Client: My target is a Sphingomonadaceae protein containing a Phage-Barnase-EndoU-ColicinE5/D-RelE like nuclease 3 domain.

The target sequence, possibly just one domain, is: MFGDVPIAAINDALGLELDEGQAVMSTNALKHAQKRHPLDYARCLPHVASVVTNPLYVRDDFKNDGKIELVGRPAALSDFLLVAVEIVLDEDGRYNVTSFYPISENKVAKRRDTGHLRRVSLL

My starting minibinder, 65 residues long, is: SRAIRELDAEAERVRIPARDRSREIAARIRADRGNKALMAELIRAQREYQEKRERFDRRRRELLQ

This is the structural model for those sequences.
């Protein structure tokens, strides 16, 4: 359990109408992330909750995946942290985190400047 | 102002059906996980609302000038 996603602010940033919900990541998804990228997993996992509850930026990634991407800047990391979240609530009414990984400051700046990342206003 | 209140009421009358449609499609997706046609339908519904939402937001900004 990572906490409440600020859906109202995300809806405002992206022009969407998603339902309120909390973010979780399944045990299987956590095991997969740890196996695939053990060093990124270990250093990023403690900060996922802060990003999903207080993102700086969001992008819709609707293509074939039906996801949004939440981006934050945890103070303990030198990079930004990207957290991918499915847009369909699961059977328990929760949003599922599918992946998380560091993303460079230069890549965030490019996405923001080209309009691919929208600023989240948590007011 | 009356103009802002009327615009917001109009936007609400659009928002609620869009929300309800998205919820209905999402429930069908949960019952049939991996159905790409249902996911495409949900994405289309959200994009249709995005276009309407952007028009309301633009009209609201114009009224506040």
């Amino acid at each position: 359990m990572f906490g409440d996603v600020p859906i109202a602010a995300i809806n405002d940033a992206l022009g969407l109408e998603l339902d309120e919900g909390q973010a979780v990541m399944s045990t299987n998804a956590l095991k997969h992330a740890q196996k695939r990228h053990p060093l990124d997993y270990a250093r990023c996992l403690p900060h996922v909750a802060s990003v999903v509850t207080n993102p700086l930026y969001v992008r819709d990634d609707f293509k074939n995946d039906g996801k949004i991407e939440l981006v934050g800047r945890p103070a303990a990391l030198s990079d930004f942290l990207l957290v991918a979240v499915e847009i369909v609530l699961d059977e328990d009414g929760r949003y599922n985190v599918t992946s998380f990984y560091p993303i460079s400051e230069n890549k965030v700046a490019k996405r923001r400047d080209t309009g691919h990342l929208r600023r989240v206003s948590l007011l | 102002s009356r103009a802002i209140r009327e615009l917001d009421a109009e936007a609400e009358r659009v928002r609620i059906p869009a929300r309800d449609r998205s919820r209905e499609i999402a429930a069908r997706i949960r019952a049939d996980r991996g159905n790409k046609a249902l996911m495409a339908e949900l994405i289309r519904a959200q994009r249709e609302y995005q276009e309407k939402r952007e028009r309301f937001d633009r009209r609201r900004r114009e009224l506040l000038q």

Where does it sit?

Consultant: Its two helices lie against a loop-rich, acidic surface. From helix 1, Arg15 and Arg19 meet the target's Glu17, and Arg23 pairs with its Asp19. Helix 2 runs past the target's Asp12 and Leu14 to Glu17. The binder also covers the target's hydrophobic Phe62, Ile87 and Val88. All structures and binding outcomes here are computed, reflecting a model's assessment of the interface rather than any measurement.

Client: Let's call the best design so far the template and compare each new one with it. What about Q50W? Gln50, on helix 2, hydrogen-bonds to the backbone of the target's Leu14 and rests against Gly15 and Leu16.

Consultant: That replacement is predicted to be severely damaging. Trp50 keeps only the Gly15 contact, although the binder's Met39 now reaches the target's Gly66. A bulky ring probably cannot reproduce the slender amide's bond to the backbone.

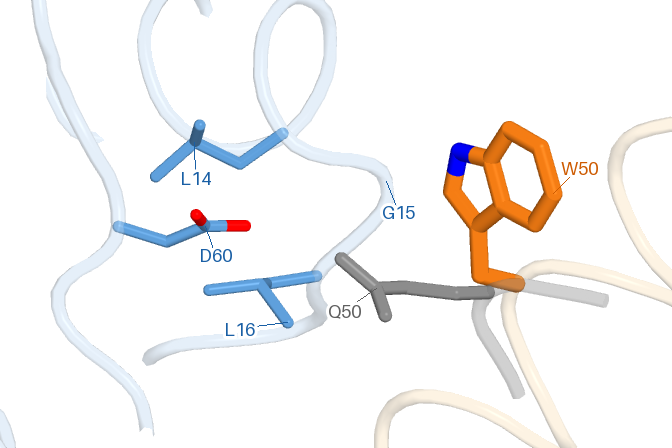
Q50W near Leu14, Gly15, Leu16 and Asp60, with the old side chain gray, the new one orange and target residues blue. Dashes in these pictures mark polar contacts in a single prediction; the description keeps to bonds found in a majority of the models.

Client: And R44E+R53Y, both on helix 2? Arg44 has no lasting target contact, while Arg53 forms a salt bridge with the target's Asp12.

Consultant: The pair is predicted to be very damaging. Glu44 stays clear of the target, while Tyr53 lies against Asp12 and Gly15 and bonds to the Asp12 backbone. The binder's Arg30 loses the target's Asp90. Removing positive charge near an acidic surface may hurt, but the two effects aren't separated.

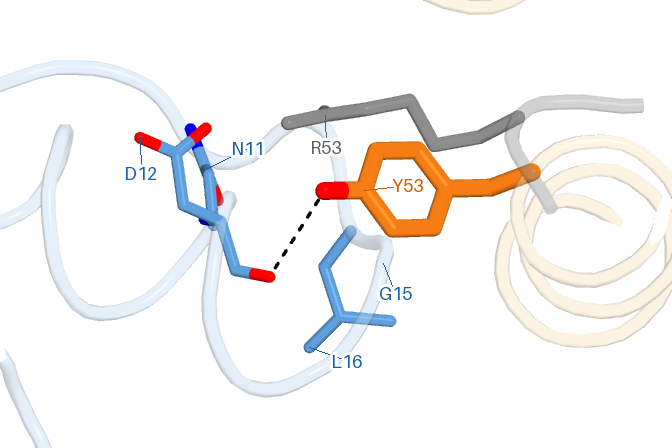
R53Y beside the target's Asn11, Asp12, Gly15 and Leu16.

Client: What about I29V+R53Y? Ile29, on helix 1, touches the target's Val88.

Consultant: This is predicted to be damaging. Val29 retains Val88, and Tyr53 makes the same contacts as before. Others appear, including a salt bridge from the binder's Glu54 to the target's Arg118, without compensating. Tyrosine, common to both designs, is the likely culprit.

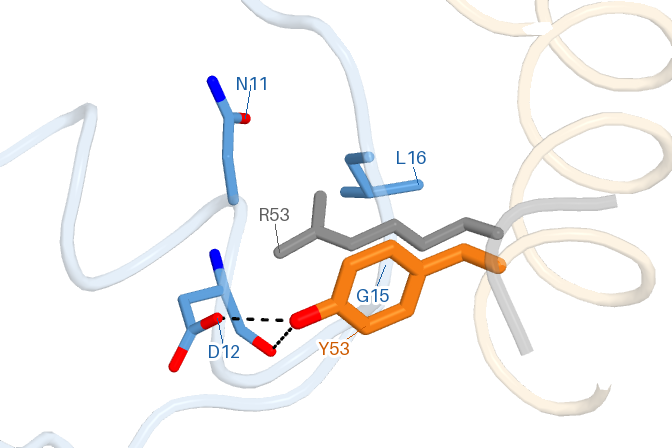
R53Y in this design, with the target's Asn11, Asp12, Gly15 and Leu16.

Client: Arg15 lies against the target's Glu17 and forms a salt bridge with it. What does R15F do?

Consultant: It is predicted to be highly damaging, and the binder can no longer be placed reliably. Phenylalanine has no charge to offer the carboxylate, which suggests that a positive side chain here helps locate helix 1.

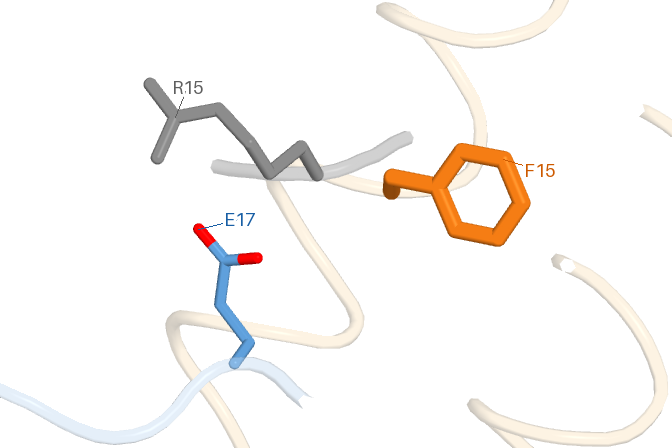
R15F next to the target's Glu17.

Client: How about R47N? Arg47, on helix 2, leans on the target's Phe62.

Consultant: Expect a damaging effect. Asn47 only grazes Phe62, though the binder's Arg33 gains a salt bridge with the target's Glu91. Asparagine is probably too short to cover the ring as arginine does.

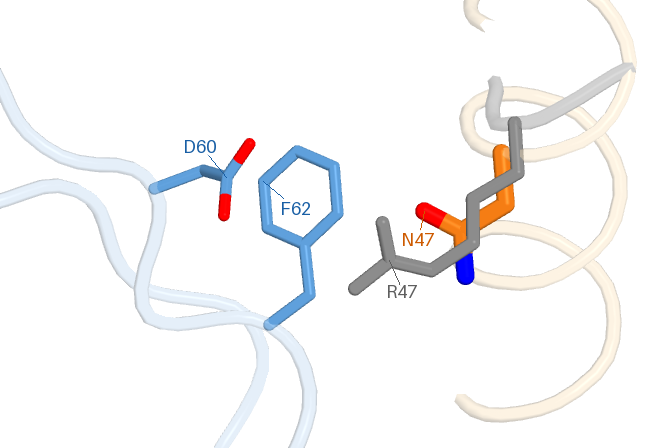
R47N with the target's Asp60 and Phe62.

Client: And R15Y+R33M? Arg15 pairs with Glu17, and Arg33, in the binder's loop, brushes the target's Glu86, Val88, Leu89 and Asp90.

Consultant: Together they are predicted to be severely damaging, leaving no dependable binding geometry. Another aromatic at position 15 could explain that alone, so the effect of Met33 is unknown.

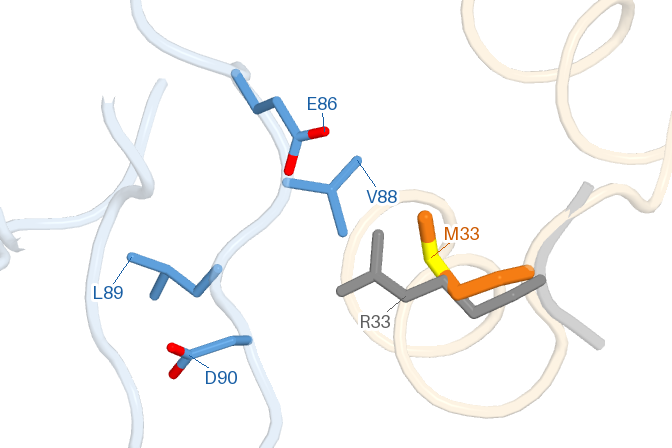
R33M overlaid on the template's pose, near the target's Glu86, Val88, Leu89 and Asp90.

Client: What of R30T+R53P? Arg30, on helix 1, bonds to the backbone of the target's Leu89 and touches Asp90, while Arg53 pairs with Asp12.

Consultant: This design is predicted to be very damaging, and its placement is too uncertain to read contacts from. Threonine lacks arginine's reach, and proline may distort helix 2 where it meets the target. Either could be responsible.

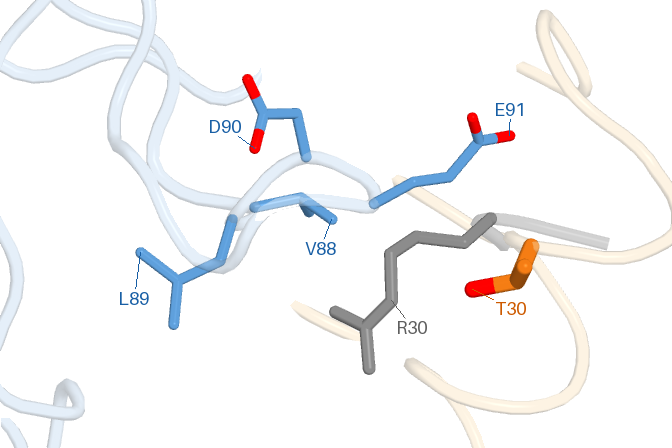
R30T overlaid on the template's pose, beside the target's Val88, Leu89, Asp90 and Glu91.

Client: What about I29V+E51P? Ile29 touches Val88, and Glu51, on helix 2, has no stable target partner.

Consultant: That combination is predicted to be advantageous, and it becomes the template. Val29 still meets Val88, and Pro51 makes no steady contact. Elsewhere, Arg30 gains the target's Val88, and Arg53 bonds to its Leu16 backbone. Proline might adjust the helix's shape, but neither replacement can be credited from this design alone.

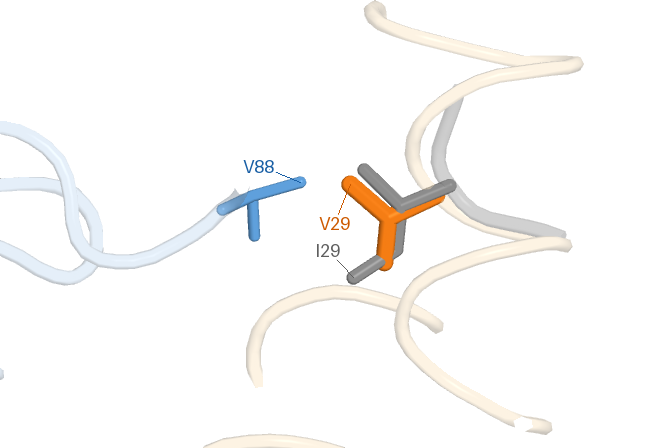
I29V against the target's Val88.

Client: And R19V+E54D? Arg19 rests on the target's Glu17, while Glu54, on helix 2, skims its Leu14 and Arg118.

Consultant: The predicted effect is highly damaging, with no trustworthy placement of the binder. Losing a long, positive side chain beside Glu17 is a plausible cause, although both new residues also favor helices less.

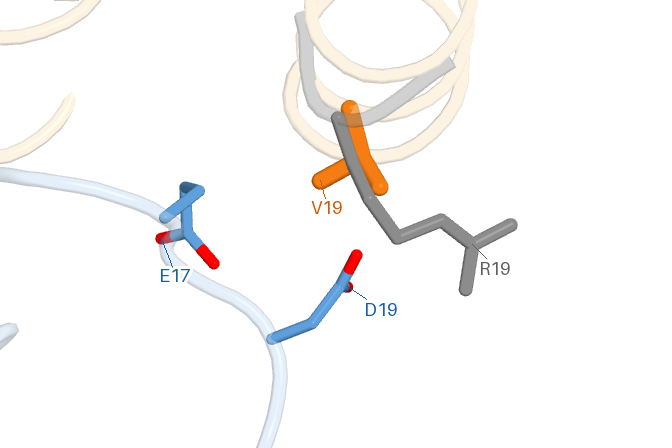
R19V near the target's Glu17 and Asp19.

Client: What if R15N puts a small polar residue in place of the arginine that pairs with Glu17?

Consultant: It is predicted to be severely damaging, and again the binder finds no convincing position. Polarity alone apparently cannot substitute for length and positive charge.

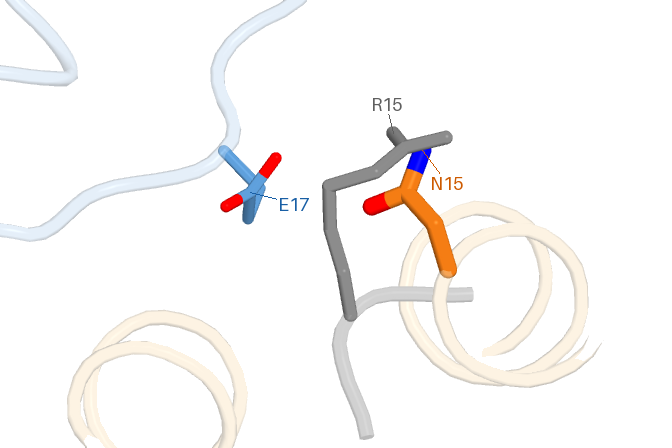
R15N beside the target's Glu17.

Client: How does Q46M fare? Gln46, on helix 2, hydrogen-bonds to the backbone of the target's Glu17.

Consultant: It is predicted to be advantageous, so the template now carries I29V+Q46M+E51P. Met46 gives up that bond and nestles against the target's Phe62 and Ile87, which probably suit a flexible, nonpolar side chain. The binder's Tyr49 gains a hydrogen bond to Glu17, and Glu54 a salt bridge to Arg118, while Met39, Tyr49 and Gln50 lose some packing.

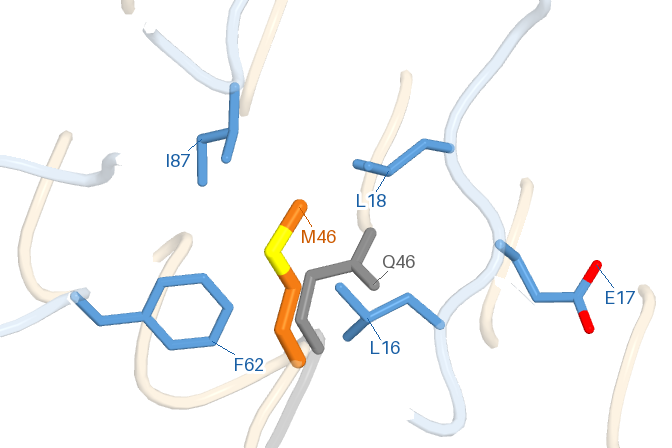
Q46M among the target's Leu16, Glu17, Leu18, Phe62 and Ile87.

Client: What about N35D? Asn35 sits in the binder's loop without a steady target contact.

Consultant: That is predicted to be tolerated, with essentially no change, so the template keeps asparagine. Asp35 doesn't engage the target either, presumably leaving its charge too distant to matter.

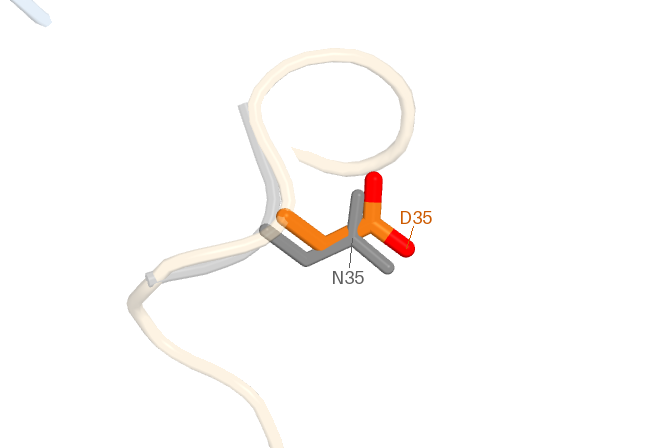
N35D, with no target residue close enough to show.

Client: And R44E alone, given that Arg44 has no regular partner on the target?

Consultant: The prediction is that it is tolerated, but with no gain it isn't adopted. Glu44 also stays out of the interface. This points toward tyrosine as the main problem in R44E+R53Y, although the template has since changed.

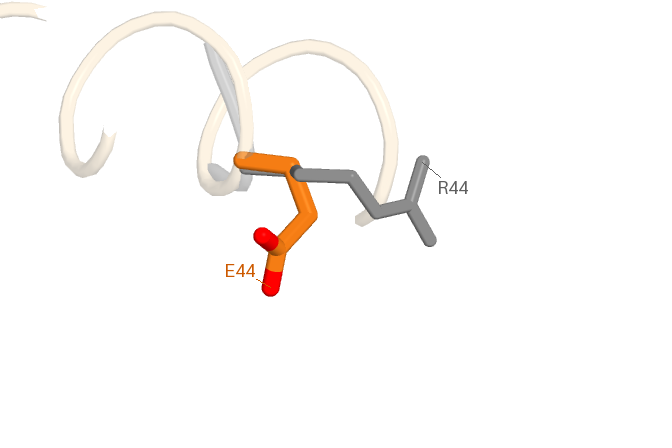
R44E, with no target residue within drawing distance.

Client: What about N35D+R47F? Asn35 is away from the target, and in this template Arg47 both covers Phe62 and forms a salt bridge with the target's Asp60.

Consultant: They are predicted to be very damaging. Phe47 still meets Phe62 but cannot pair with Asp60, and Arg30 loses the target's Val88 and Leu89. Since N35D alone is neutral, R47F is the likely cause. Position 47 seems to need charge as well as packing.

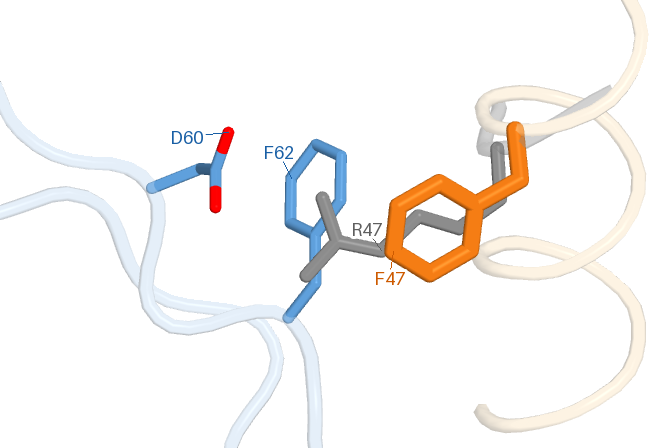
R47F beside the target's Asp60 and Phe62.

Client: Arg53 now bridges to the target's Asp12 and Glu17, touches Gly15 and bonds to the Leu16 backbone. What happens with R53M?

Consultant: A severely damaging effect is predicted. Met53 retains just a glancing contact with Gly15, though Tyr49 and Gln50 regain some packing. A nonpolar chain seems poorly matched to this patch of carboxylates and exposed backbone.

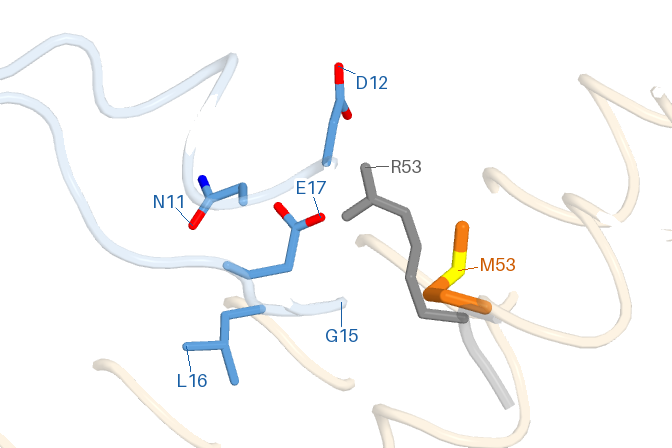
R53M with the target's Asn11, Asp12, Gly15, Leu16 and Glu17.

Client: Val29 touches the target's Val88. What if V29I restores the original residue?

Consultant: Reverting is predicted to be tolerated, with little difference, and valine stays. Ile29 also meets Val88, while a few other contacts rearrange. Either side chain appears adequate, which hints that E51P supplies the earlier gain.

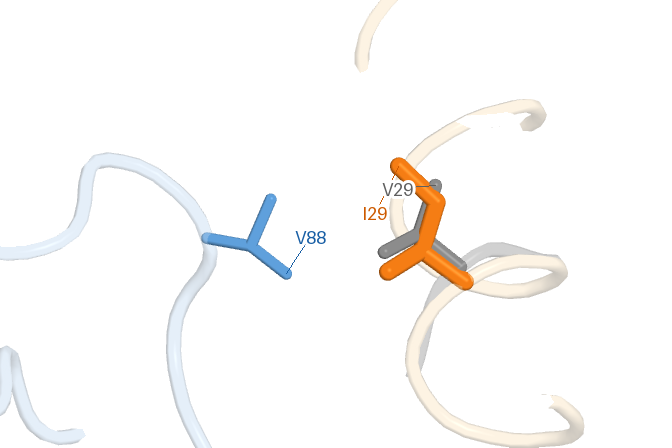
V29I against the target's Val88.

Client: And E54S, where Glu54 has its salt bridge with the target's Arg118?

Consultant: Serine is predicted to be tolerated, about level with the template, which stays as it is. Ser54 has no persistent contact, so that bridge probably adds little, as is common for ion pairs exposed to water.

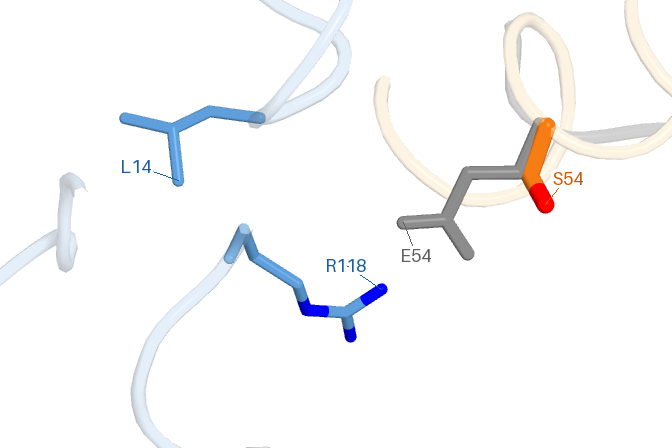
E54S near the target's Leu14 and Arg118.

Client: What about R53H, replacing the arginine that engages the target's Asp12, Gly15, Leu16 and Glu17?

Consultant: It is predicted to be tolerated, with no appreciable change, and the template keeps arginine. His53 holds only Gly15, and Tyr49 loses its hydrogen bond to Glu17. The salt bridges at position 53 therefore look dispensable. A compact polar ring may fit better than methionine or tyrosine, but the contacts don't explain the difference.

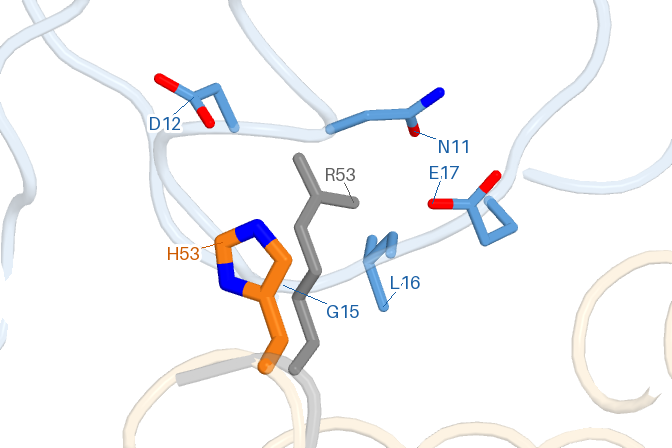
R53H beside the target's Asn11, Asp12, Gly15, Leu16 and Glu17.

Client: And R15K, at the arginine that lies against Glu17 and pairs with it?

Consultant: Lysine is predicted to be tolerated, roughly matching the template without displacing it. Lys15 still rests on Glu17, though without a defined salt bridge, and Glu54 loses its bridge to Arg118. Set against phenylalanine, tyrosine and asparagine, this suggests that length and positive charge matter more than exact pairing.

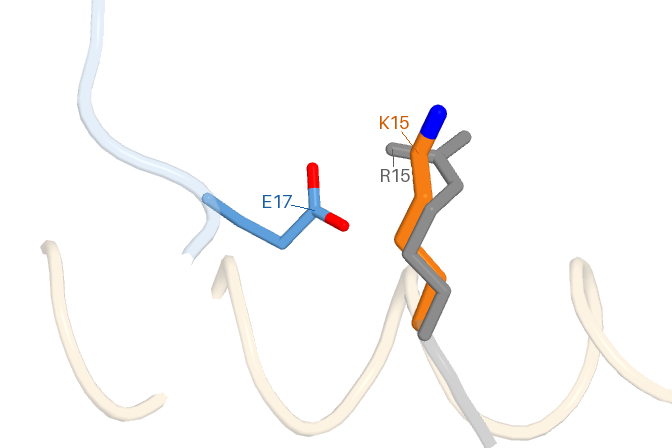
R15K next to the target's Glu17.

Client: Which design comes out best overall?

Consultant: The one carrying I29V+Q46M+E51P. It is predicted to bind far better than the starting design, and its interface is modelled with confidence.

Its sequence is: SRAIRELDAEAERVRIPARDRSREIAARVRADRGNKALMAELIRAMREYQPKRERFDRRRRELLQ

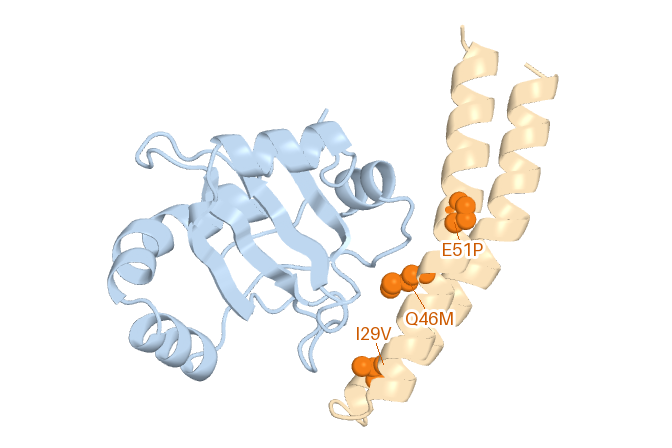
The final complex, with the target pale blue, the binder pale orange and the side chains of I29V+Q46M+E51P as orange spheres.

Client: So what does this target want from a binder?

Consultant: The predictions favor long, positive side chains facing its acidic residues. That means arginine or lysine at binder position 15 for Glu17, and arginine at 47 for both Asp60 and Phe62. The binder's Arg19, Arg23, Arg30, Arg33 and Tyr49 also line the interface, though none is examined alone.

They also favor nonpolar packing, with Met46 against the target's Phe62 and Ile87, and valine or isoleucine at 29 against its Val88. Along the target's backbone from Leu14 to Leu16, they prefer glutamine at 50 and arginine or histidine at 53. Pro51 may help indirectly, while positions 35, 44 and 54 show room for variation.

The predictions argue against aromatic or short neutral residues at 15, asparagine or phenylalanine at 47, tryptophan at 50, and methionine, or probably tyrosine and proline, at 53. Added hydrophobicity appears useful where it reaches the target's nonpolar patch, provided it doesn't cost an important charged or polar partner.